# Redesigning a nanobody against a sigma-70 region 4 domain

The target was an RNA polymerase sigma-70 region 4 domain-containing protein from an unclassified Synechococcus, and the binder was a nanobody (VHH). All structures and binding effects described here were computed, and none was measured.

Target sequence: MASLGEPAHACAEDEQLDWLKSVLHQLEGMTGMVLQAHLIEGQSLKDLAQAMNCSRSSLRRHLHEGLSTLREWARRDGLIHVQTR

Starting nanobody: QVQLAETGGGLVQPGGARTLSCAASESIFDFLGIGWYRQAPGKPRELVAEINIVDITIYGDSLKGRFTISRDNAANTVNLQMNNLAPEDTALYYCNAVRYRGGRRQDYWGQGTQVTVSS

This is the structural model for those sequences.
Amino acid sequence: MASLGEPAHACAEDEQLDWLKSVLHQLEGMTGMVLQAHLIEGQSLKDLAQAMNCSRSSLRRHLHEGLSTLREWARRDGLIHVQTR
Amino acid sequence: QVQLAETGGGLVQPGGARTLSCAASESIFDFLGIGWYRQAPGKPRELVAEINIVDITIYGDSLKGRFTISRDNAANTVNLQMNNLAPEDTALYYCNAVRYRGGRRQDYWGQGTQVTVSS
């Protein structure tokens, strides 16, 4: 049984979450709403599909489109590949 | 119930390489971050590497670029490539996944896979 002394998340991780929250408000329309509800508010895609009367595959498409946009923005902001060598 | 399964552990010679794989029972896109922690006997669990949903990575301070984390979307896995292994890398390696549900952070852990670097 391993110790449960889980380390705190690194400062870069906290910065990533703050960045994510700030840029999600800049995504327009349903794509922004889906990412906010799923990733930040923690609604499952199943529950969200029911609440919005749409298919899970439609929500998954919005999720993937939004993530692609966010990855592009993270690259432009210099956040991708935060690693030591 | 989310399940994480680690594979790839075992005995390796000093200077050797090994790839660990973490398979998730749900889509890896349900998680904000998936990563690897390790724990040697008598030591606290420490961060090895984490990759988040937009491909930003974080590595533990002592790894000096020897380890690389990546996401394999087709296989629904997160992999840890470990190079130039030393006896100090001997540990039980755990996969961890983090997401929000109902506004609350949830952490999930695998049972771990042992990596042993024999001198």

Numbering runs sequentially along each chain rather than following an antibody scheme. Residues belong to the nanobody unless identified as the target's.

In the starting model, CDR1 (including Phe29, Asp30 and Leu32) lay against target His38, Leu39, His64 and Leu67. CDR2 (including positions 50–59) spanned the target helices bearing Gln16 and Arg71. CDR3 (including positions 98–107) formed backbone hydrogen bonds with target Glu41 and Gly42. Each variant was built from, and compared with, the best design so far, called the working design.

## Ile56→Ala/Arg105→Gly/Asp107→Gly

Ile56 packed against target Gln16 and Leu79, Arg105 hydrogen-bonded to target His9, and Asp107 had no consistent partner. Predicted affinity was much lower, and the starting design was retained. No reliable complex emerged, perhaps because trimming these side chains removed support from both CDR2 and CDR3.

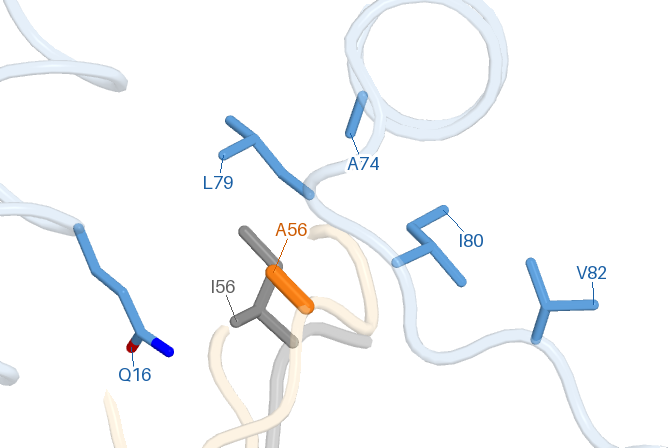
Ile56→Ala near target Gln16 and Leu79, with the old side chain gray, the new one orange and target residues blue. Each close-up shows one of several predicted models, with close polar atoms joined by dashes; the text counts only contacts that most of the models share.

## Glu50→Gly/Val54→Thr/Gly103→Ser

Glu50 sat near the similarly charged target Glu13, Val54 rested on target Leu70 and Arg71, and Gly103's backbone bonded to target Glu41. The variant was far less likely to bind, by the model, and was dropped. Its placement was uncertain. Threonine's hydroxyl may have suited valine's greasy site poorly.

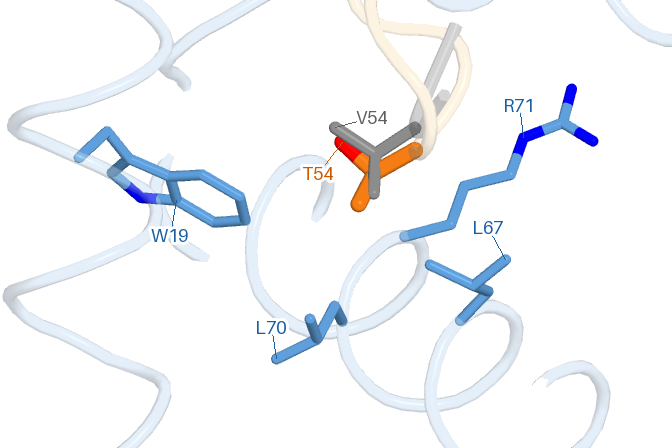
Val54→Thr beside target Leu70 and Arg71.

## Tyr59→Leu/Gly103→Ser

Tyr59 only grazed target Gln83, while Gly103 supplied its backbone bond to target Glu41. The pair was computed to be unfavorable and was discarded. Without a dependable structure, the contacts could not explain the loss.

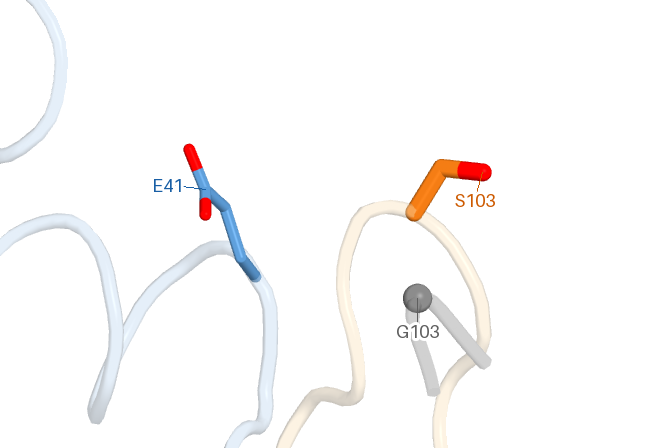
Gly103→Ser near target Glu41, with the variant superimposed on the earlier pose.

## Asp30→Asn/Leu32→Ile/Val54→Leu

Asp30 hydrogen-bonded to target His38, Leu32 contacted target Leu39, and Val54 met target Leu70 and Arg71. This variant was predicted to bind more weakly, lacked a well-defined pose and was set aside. Both aliphatic replacements preserved hydrophobicity, so altered branching may have mattered, as may the lost charge at position 30.

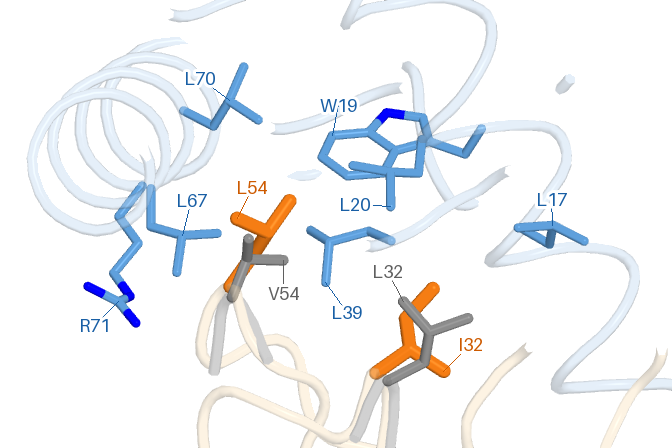
Val54→Leu and Leu32→Ile among target Leu39, Leu70 and Arg71.

## Val54→Gly/Tyr100→Arg/Asp107→Asn

Val54 lay on target Leu70 and Arg71, Tyr100 brushed target Leu17, Leu39, Ile40 and Gly42, and Asp107 made no lasting contact. Predicted affinity fell sharply, and the variant was rejected. The model found no convincing arrangement, plausibly because glycine left a gap and arginine brought charge to a nonpolar patch.

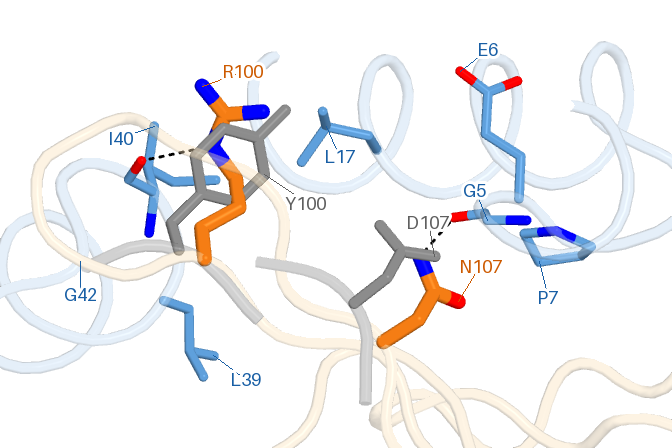
Tyr100→Arg and Asp107→Asn, with target Glu6, Leu17 and Ile40.

## Phe29→Gly/Tyr100→Phe

Phe29 leaned on target His64 and Leu67, whereas Tyr100 touched the patch around target Leu17 lightly. Predicted affinity was essentially unchanged, so the starting design stayed.

In a shifted pose, Phe100 packed against target Leu17 and Ile40, but Gly29 had no steady partner. Asp30 lost its bond to target His38, and Arg101 left target Ser44. Gains and losses may have cancelled.

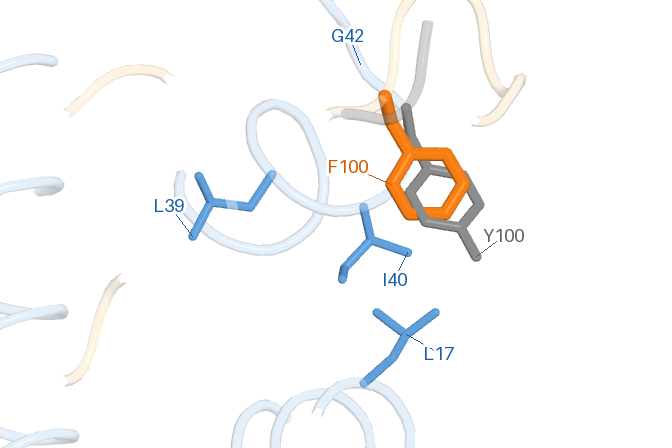
Tyr100→Phe beside target Leu17 and Ile40.

## Thr57→His/Arg105→Asn

Thr57 skimmed target Val82, and Arg105 both packed against and hydrogen-bonded to target His9. By the model, the variant was less likely to bind, and it was not kept. Its orientation was unresolved. Short, neutral asparagine may have served this acidic stretch of the target less well than arginine.

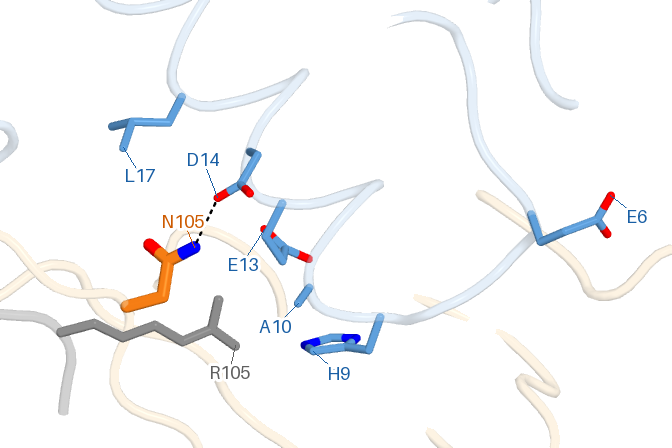
Arg105→Asn near target His9, Glu13 and Asp14.

## Ile53→Gln/Val54→Glu/Ile56→Asn

Ile53 packed against target Leu39 and Leu67, with a backbone bond to target Arg71. Val54 contacted target Leu70 and Arg71, and Ile56 reached target Gln16 and Leu79. The combination was computed to be strongly unfavorable and was abandoned. No trustworthy pose remained, probably because burying polar groups against leucines costs hydration without supplying replacement bonds.

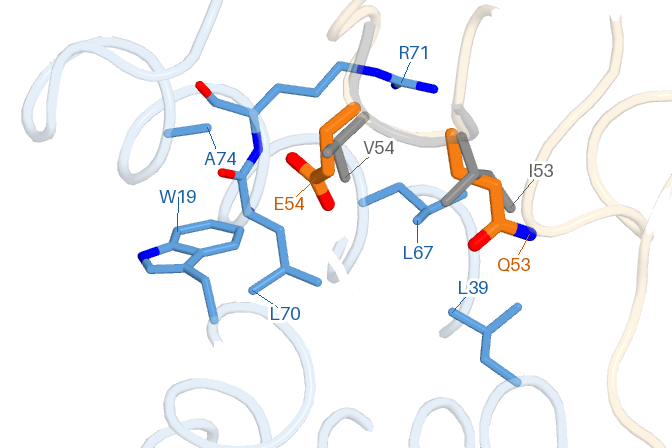
Val54→Glu and Ile53→Gln near target Leu67, Leu70 and Arg71, overlaid on the earlier pose.

## Asn52→Leu/Val54→Gly/Tyr100→Arg

Asn52 hydrogen-bonded to target Gln16, Val54 covered target Leu70, and Tyr100 bordered target Leu17 and Ile40. The variant was predicted to bind far more weakly and was discarded. It could not be placed reliably. Leucine's side chain cannot hydrogen-bond, although the other replacements, shared with an earlier loss, might have sufficed.

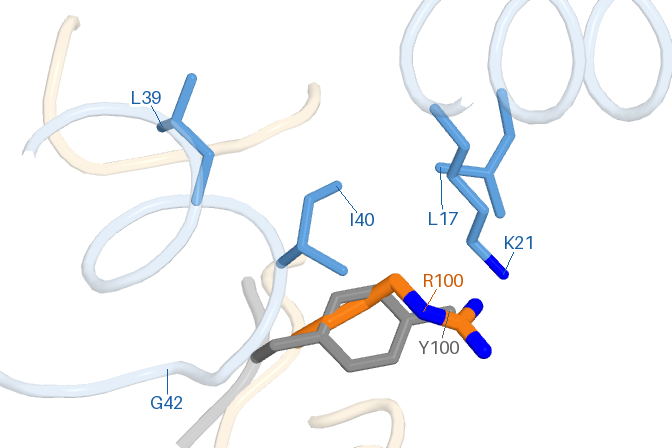
Tyr100→Arg near target Leu17, Lys21 and Ile40, overlaid on the earlier pose.

## Ile53→Glu/Tyr100→Arg

Ile53 sat against target Leu39 and Leu67, and Tyr100 lay loosely beside target Leu17 and Ile40. Predicted affinity dropped steeply, leaving the starting design in place. The complex was poorly defined. Both replacements put charge against hydrophobic surface, and nearby target Lys21 may also have repelled arginine.

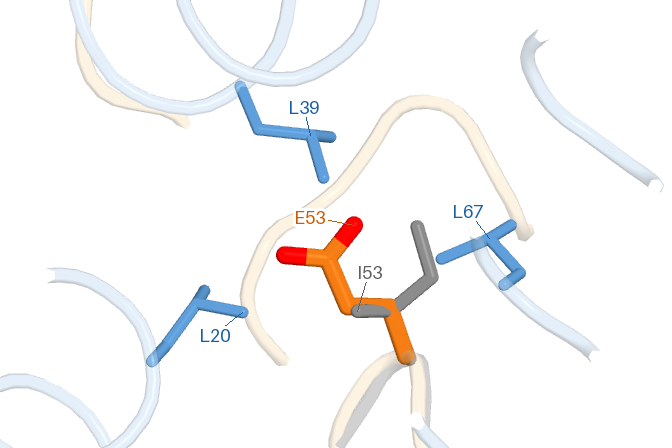
Ile53→Glu among target Leu20, Leu39 and Leu67, superimposed on the earlier pose.

## Gly33→Ile/Tyr100→Phe/Gly103→Asp

Gly33 had no steady contact, Tyr100 touched the target only lightly, and Gly103's backbone bonded to target Glu41. This variant was predicted to bind more tightly and became the working design.

The pose shifted, with Ile33 packing against target Glu13 and Phe100 against target Leu17, while Asp103 lacked a regular partner. Leu47 reached target His9 and Ile56 reached target Trp19, though Arg101 left target Ser44. Broader packing probably helped, but no single replacement could be credited.

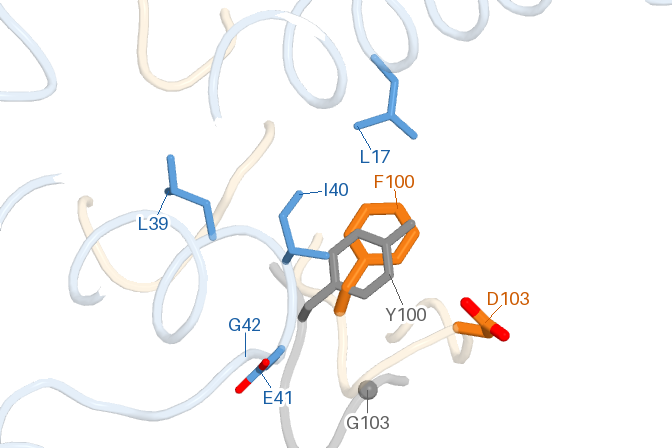
Tyr100→Phe and Gly103→Asp, with target Leu17, Ile40 and Glu41.

## Leu32→Val/Asp55→Gly/Gly102→Ala

Leu32 now contacted target Leu20, Asp55 formed a salt bridge with target Arg71, and Gly102's backbone bonded to target Glu41. The replacements were computed to be favorable, and all were carried forward.

Val32 met target Leu17, Leu20 and Leu39, Ala102 kept the backbone bond, and Gly55 merely brushed target Ile80. Glu50 gained a hydrogen bond to target Gln16, Ile53 reached target Leu20, and Phe100 reached target Ile40. Closer seating may have outweighed losing the salt bridge, Ile53's backbone bond to target Arg71 and Ile58's contact with target Glu13.

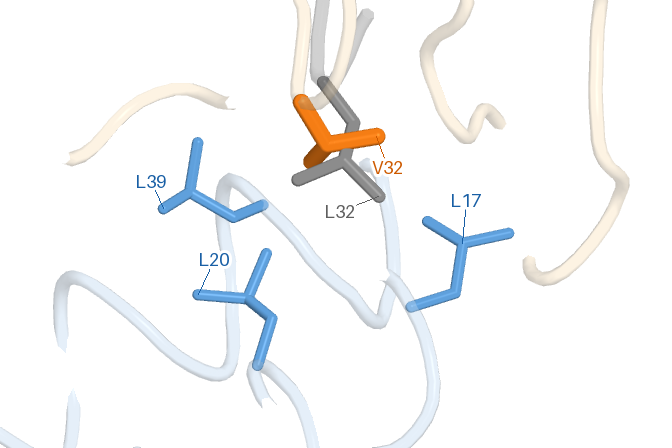
Leu32→Val among target Leu17, Leu20 and Leu39.

## Val32→Leu/Ala102→Gly

Val32 nestled among target Leu17, Leu20 and Leu39, and Ala102's backbone bonded to target Glu41. Predicted affinity was much lower, so neither reversion was kept. No clear pose emerged. Glycine may have loosened CDR3, or leucine may have fitted poorly in this background.

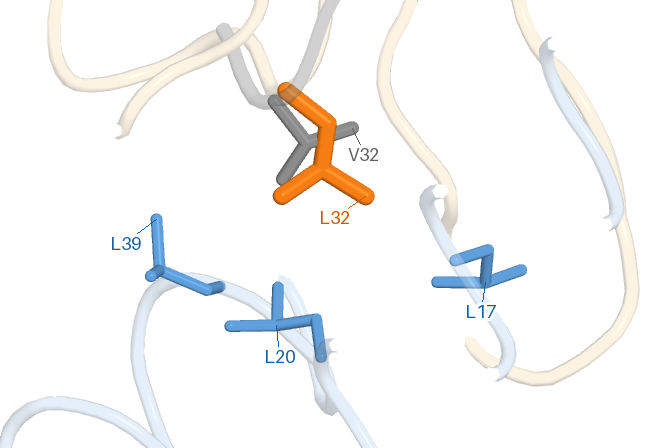
Val32→Leu against target Leu17, Leu20 and Leu39.

## Glu50→Tyr/Arg101→Leu/Arg105→Leu

Glu50 hydrogen-bonded to target Gln16 near target Glu13, with which Arg105 now formed a salt bridge. Arg101 grazed target His38, Glu41 and Gly42. The model rated this variant far less likely to bind, and it was dropped. Its placement was unreliable. Leucine could not sustain the salt bridge, and tyrosine may have crowded position 50.

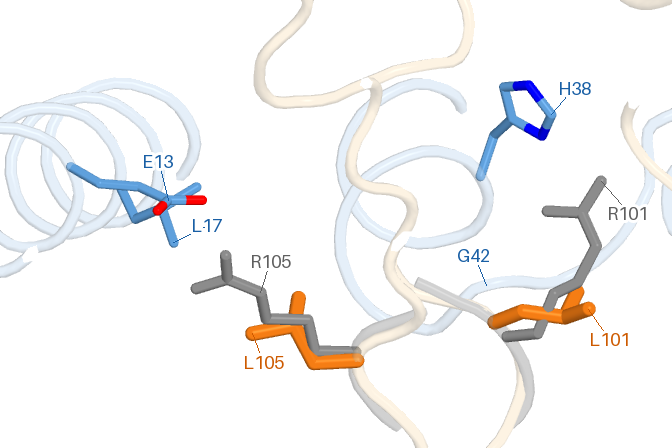
Arg105→Leu and Arg101→Leu near target Glu13 and His38, overlaid on the earlier pose.

## Phe29→Tyr/Ile33→Leu

Phe29 rested on target Leu67, and Ile33 on target Glu13 and Leu17. The variant was predicted to bind about as tightly as the working design, which was retained. Tyr29 added contact with target His64 and Leu33 with target Gln16, suggesting that these similar side chains were tolerated without adding much.

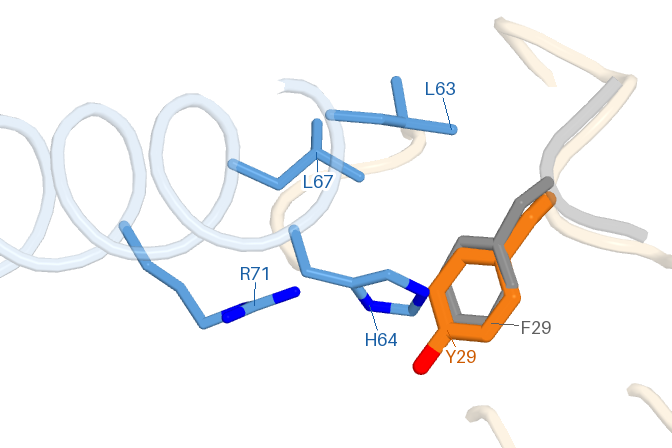
Phe29→Tyr beside target His64 and Leu67.

## Glu50→Asp/Arg105→Lys

Glu50 bonded to target Gln16 but lay close to target Glu13, the salt-bridge partner of Arg105. Predicted affinity was higher, and this variant became the working design.

Asp50 kept the hydrogen bond, packed against target Gln16 and no longer crowded target Glu13. Lys105 retained the salt bridge and added packing there. Ile33 gained target Gln16, while Val32 lost target Leu17 and Ile53 lost target Leu20. The shorter acid plausibly eased repulsion, although it was not tested alone.

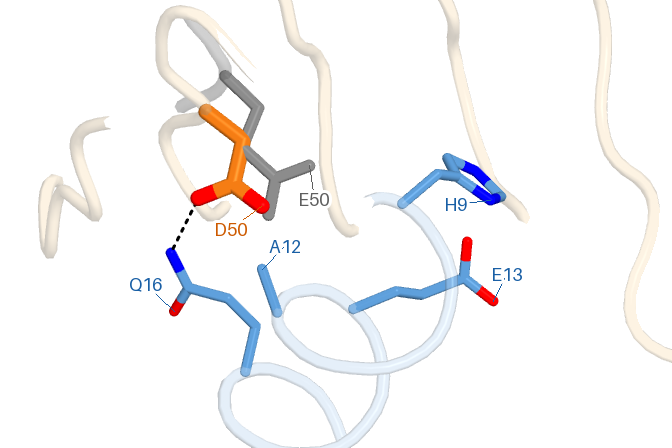
Glu50→Asp near target Glu13 and Gln16.

## Ile51→Leu/Val54→Ile

Ile51 just touched target Gln16. Val54 packed against target Trp19, Leu70 and Arg71, and its backbone bonded to that arginine. The pair was computed to be strongly unfavorable and was rejected.

Leu51 had no steady contact. Ile54 kept valine's contacts and added target Leu20, Ile53 regained its backbone bond to target Arg71, and Phe100 reached target Lys21. However, Asp50 and the Ile56 backbone both lost hydrogen bonds to target Gln16. The reshaped CDR2 may have sacrificed an important polar anchor for extra packing.

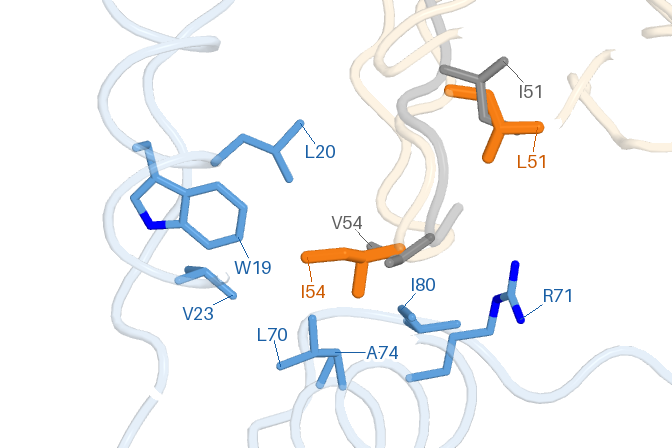
Val54→Ile and Ile51→Leu, with target Trp19, Leu20 and Leu70.

## Val32→Leu/Phe100→Tyr

Val32 contacted target Leu20 and Leu39, and Phe100 lay against target Leu17 and Ile40. The variant was predicted to bind more tightly, and both replacements were kept.

Leu32 extended the packing to target Leu17. Tyr100 stayed on target Ile40 while packing against and hydrogen-bonding to target Lys21, presumably through its hydroxyl. Leucine had earlier accompanied a large predicted loss, alongside Ala102→Gly, so its value may have depended on the surrounding residues.

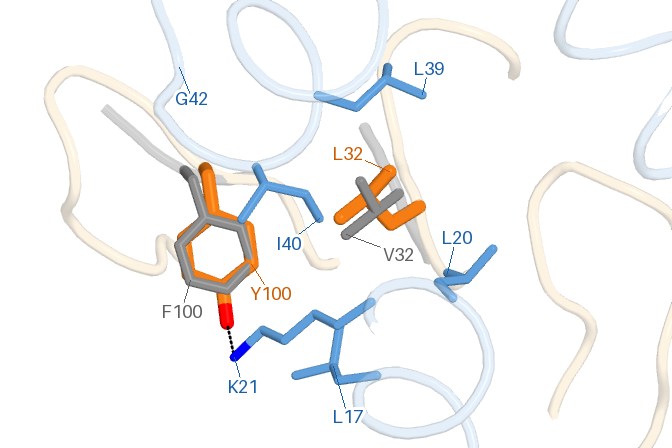
Phe100→Tyr and Val32→Leu among target Leu17, Lys21, Leu39 and Ile40.

## The resulting design and what the predictions favored

That variant was the best overall, with a confidently modelled interface and far higher predicted affinity than the starting design. Its net changes were Gly33→Ile/Glu50→Asp/Asp55→Gly/Gly102→Ala/Gly103→Asp/Arg105→Lys.

Final nanobody: QVQLAETGGGLVQPGGARTLSCAASESIFDFLIIGWYRQAPGKPRELVADINIVGITIYGDSLKGRFTISRDNAANTVNLQMNNLAPEDTALYYCNAVRYRADRKQDYWGQGTQVTVSS

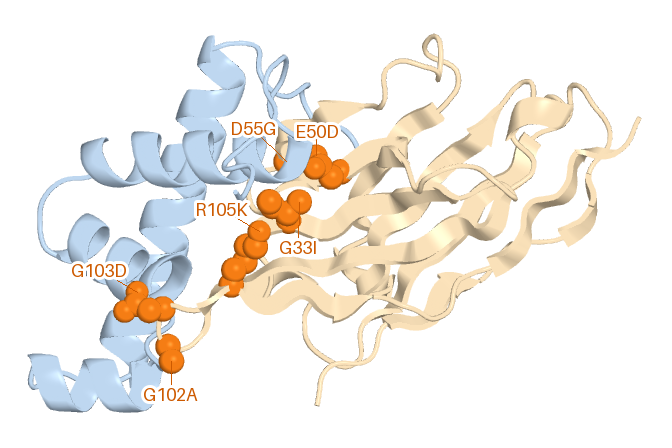
The whole final complex, with the target pale blue, the nanobody pale orange and side chains differing from the start as orange spheres.

The predictions favored aliphatic side chains across the target's helices. Leu32 covered target Leu17, Leu20 and Leu39, and Ile33 met target Glu13, Gln16 and Leu17. Ile53 lay on target Leu67, Val54 on target Trp19, Leu70 and Arg71, Ile56 on target Trp19, Ala74, Leu79 and Ile80, and Ile58 on target Ala12, Glu15 and Gln16.

They also favored specific polar partners. Target Gln16 was held by Asp50, Asn52 and the Ile56 backbone. Target Glu13 paired with positively charged Lys105 and packed against Val98, though Asp107 remained a nearby like charge. An aromatic residue suited position 100, with tyrosine reaching target Ile40 and Lys21. The backbones of Ala102 and Asp103 bonded to target Gly42 and Glu41, respectively.

Because replacements always came in groups, the cautions apply to combinations. The predictions disfavored variants that put polar side chains at 53 or 56, replaced Val54, placed arginine at 100, removed the positive charge at 105 or gave up the hydrogen bonds to target Gln16.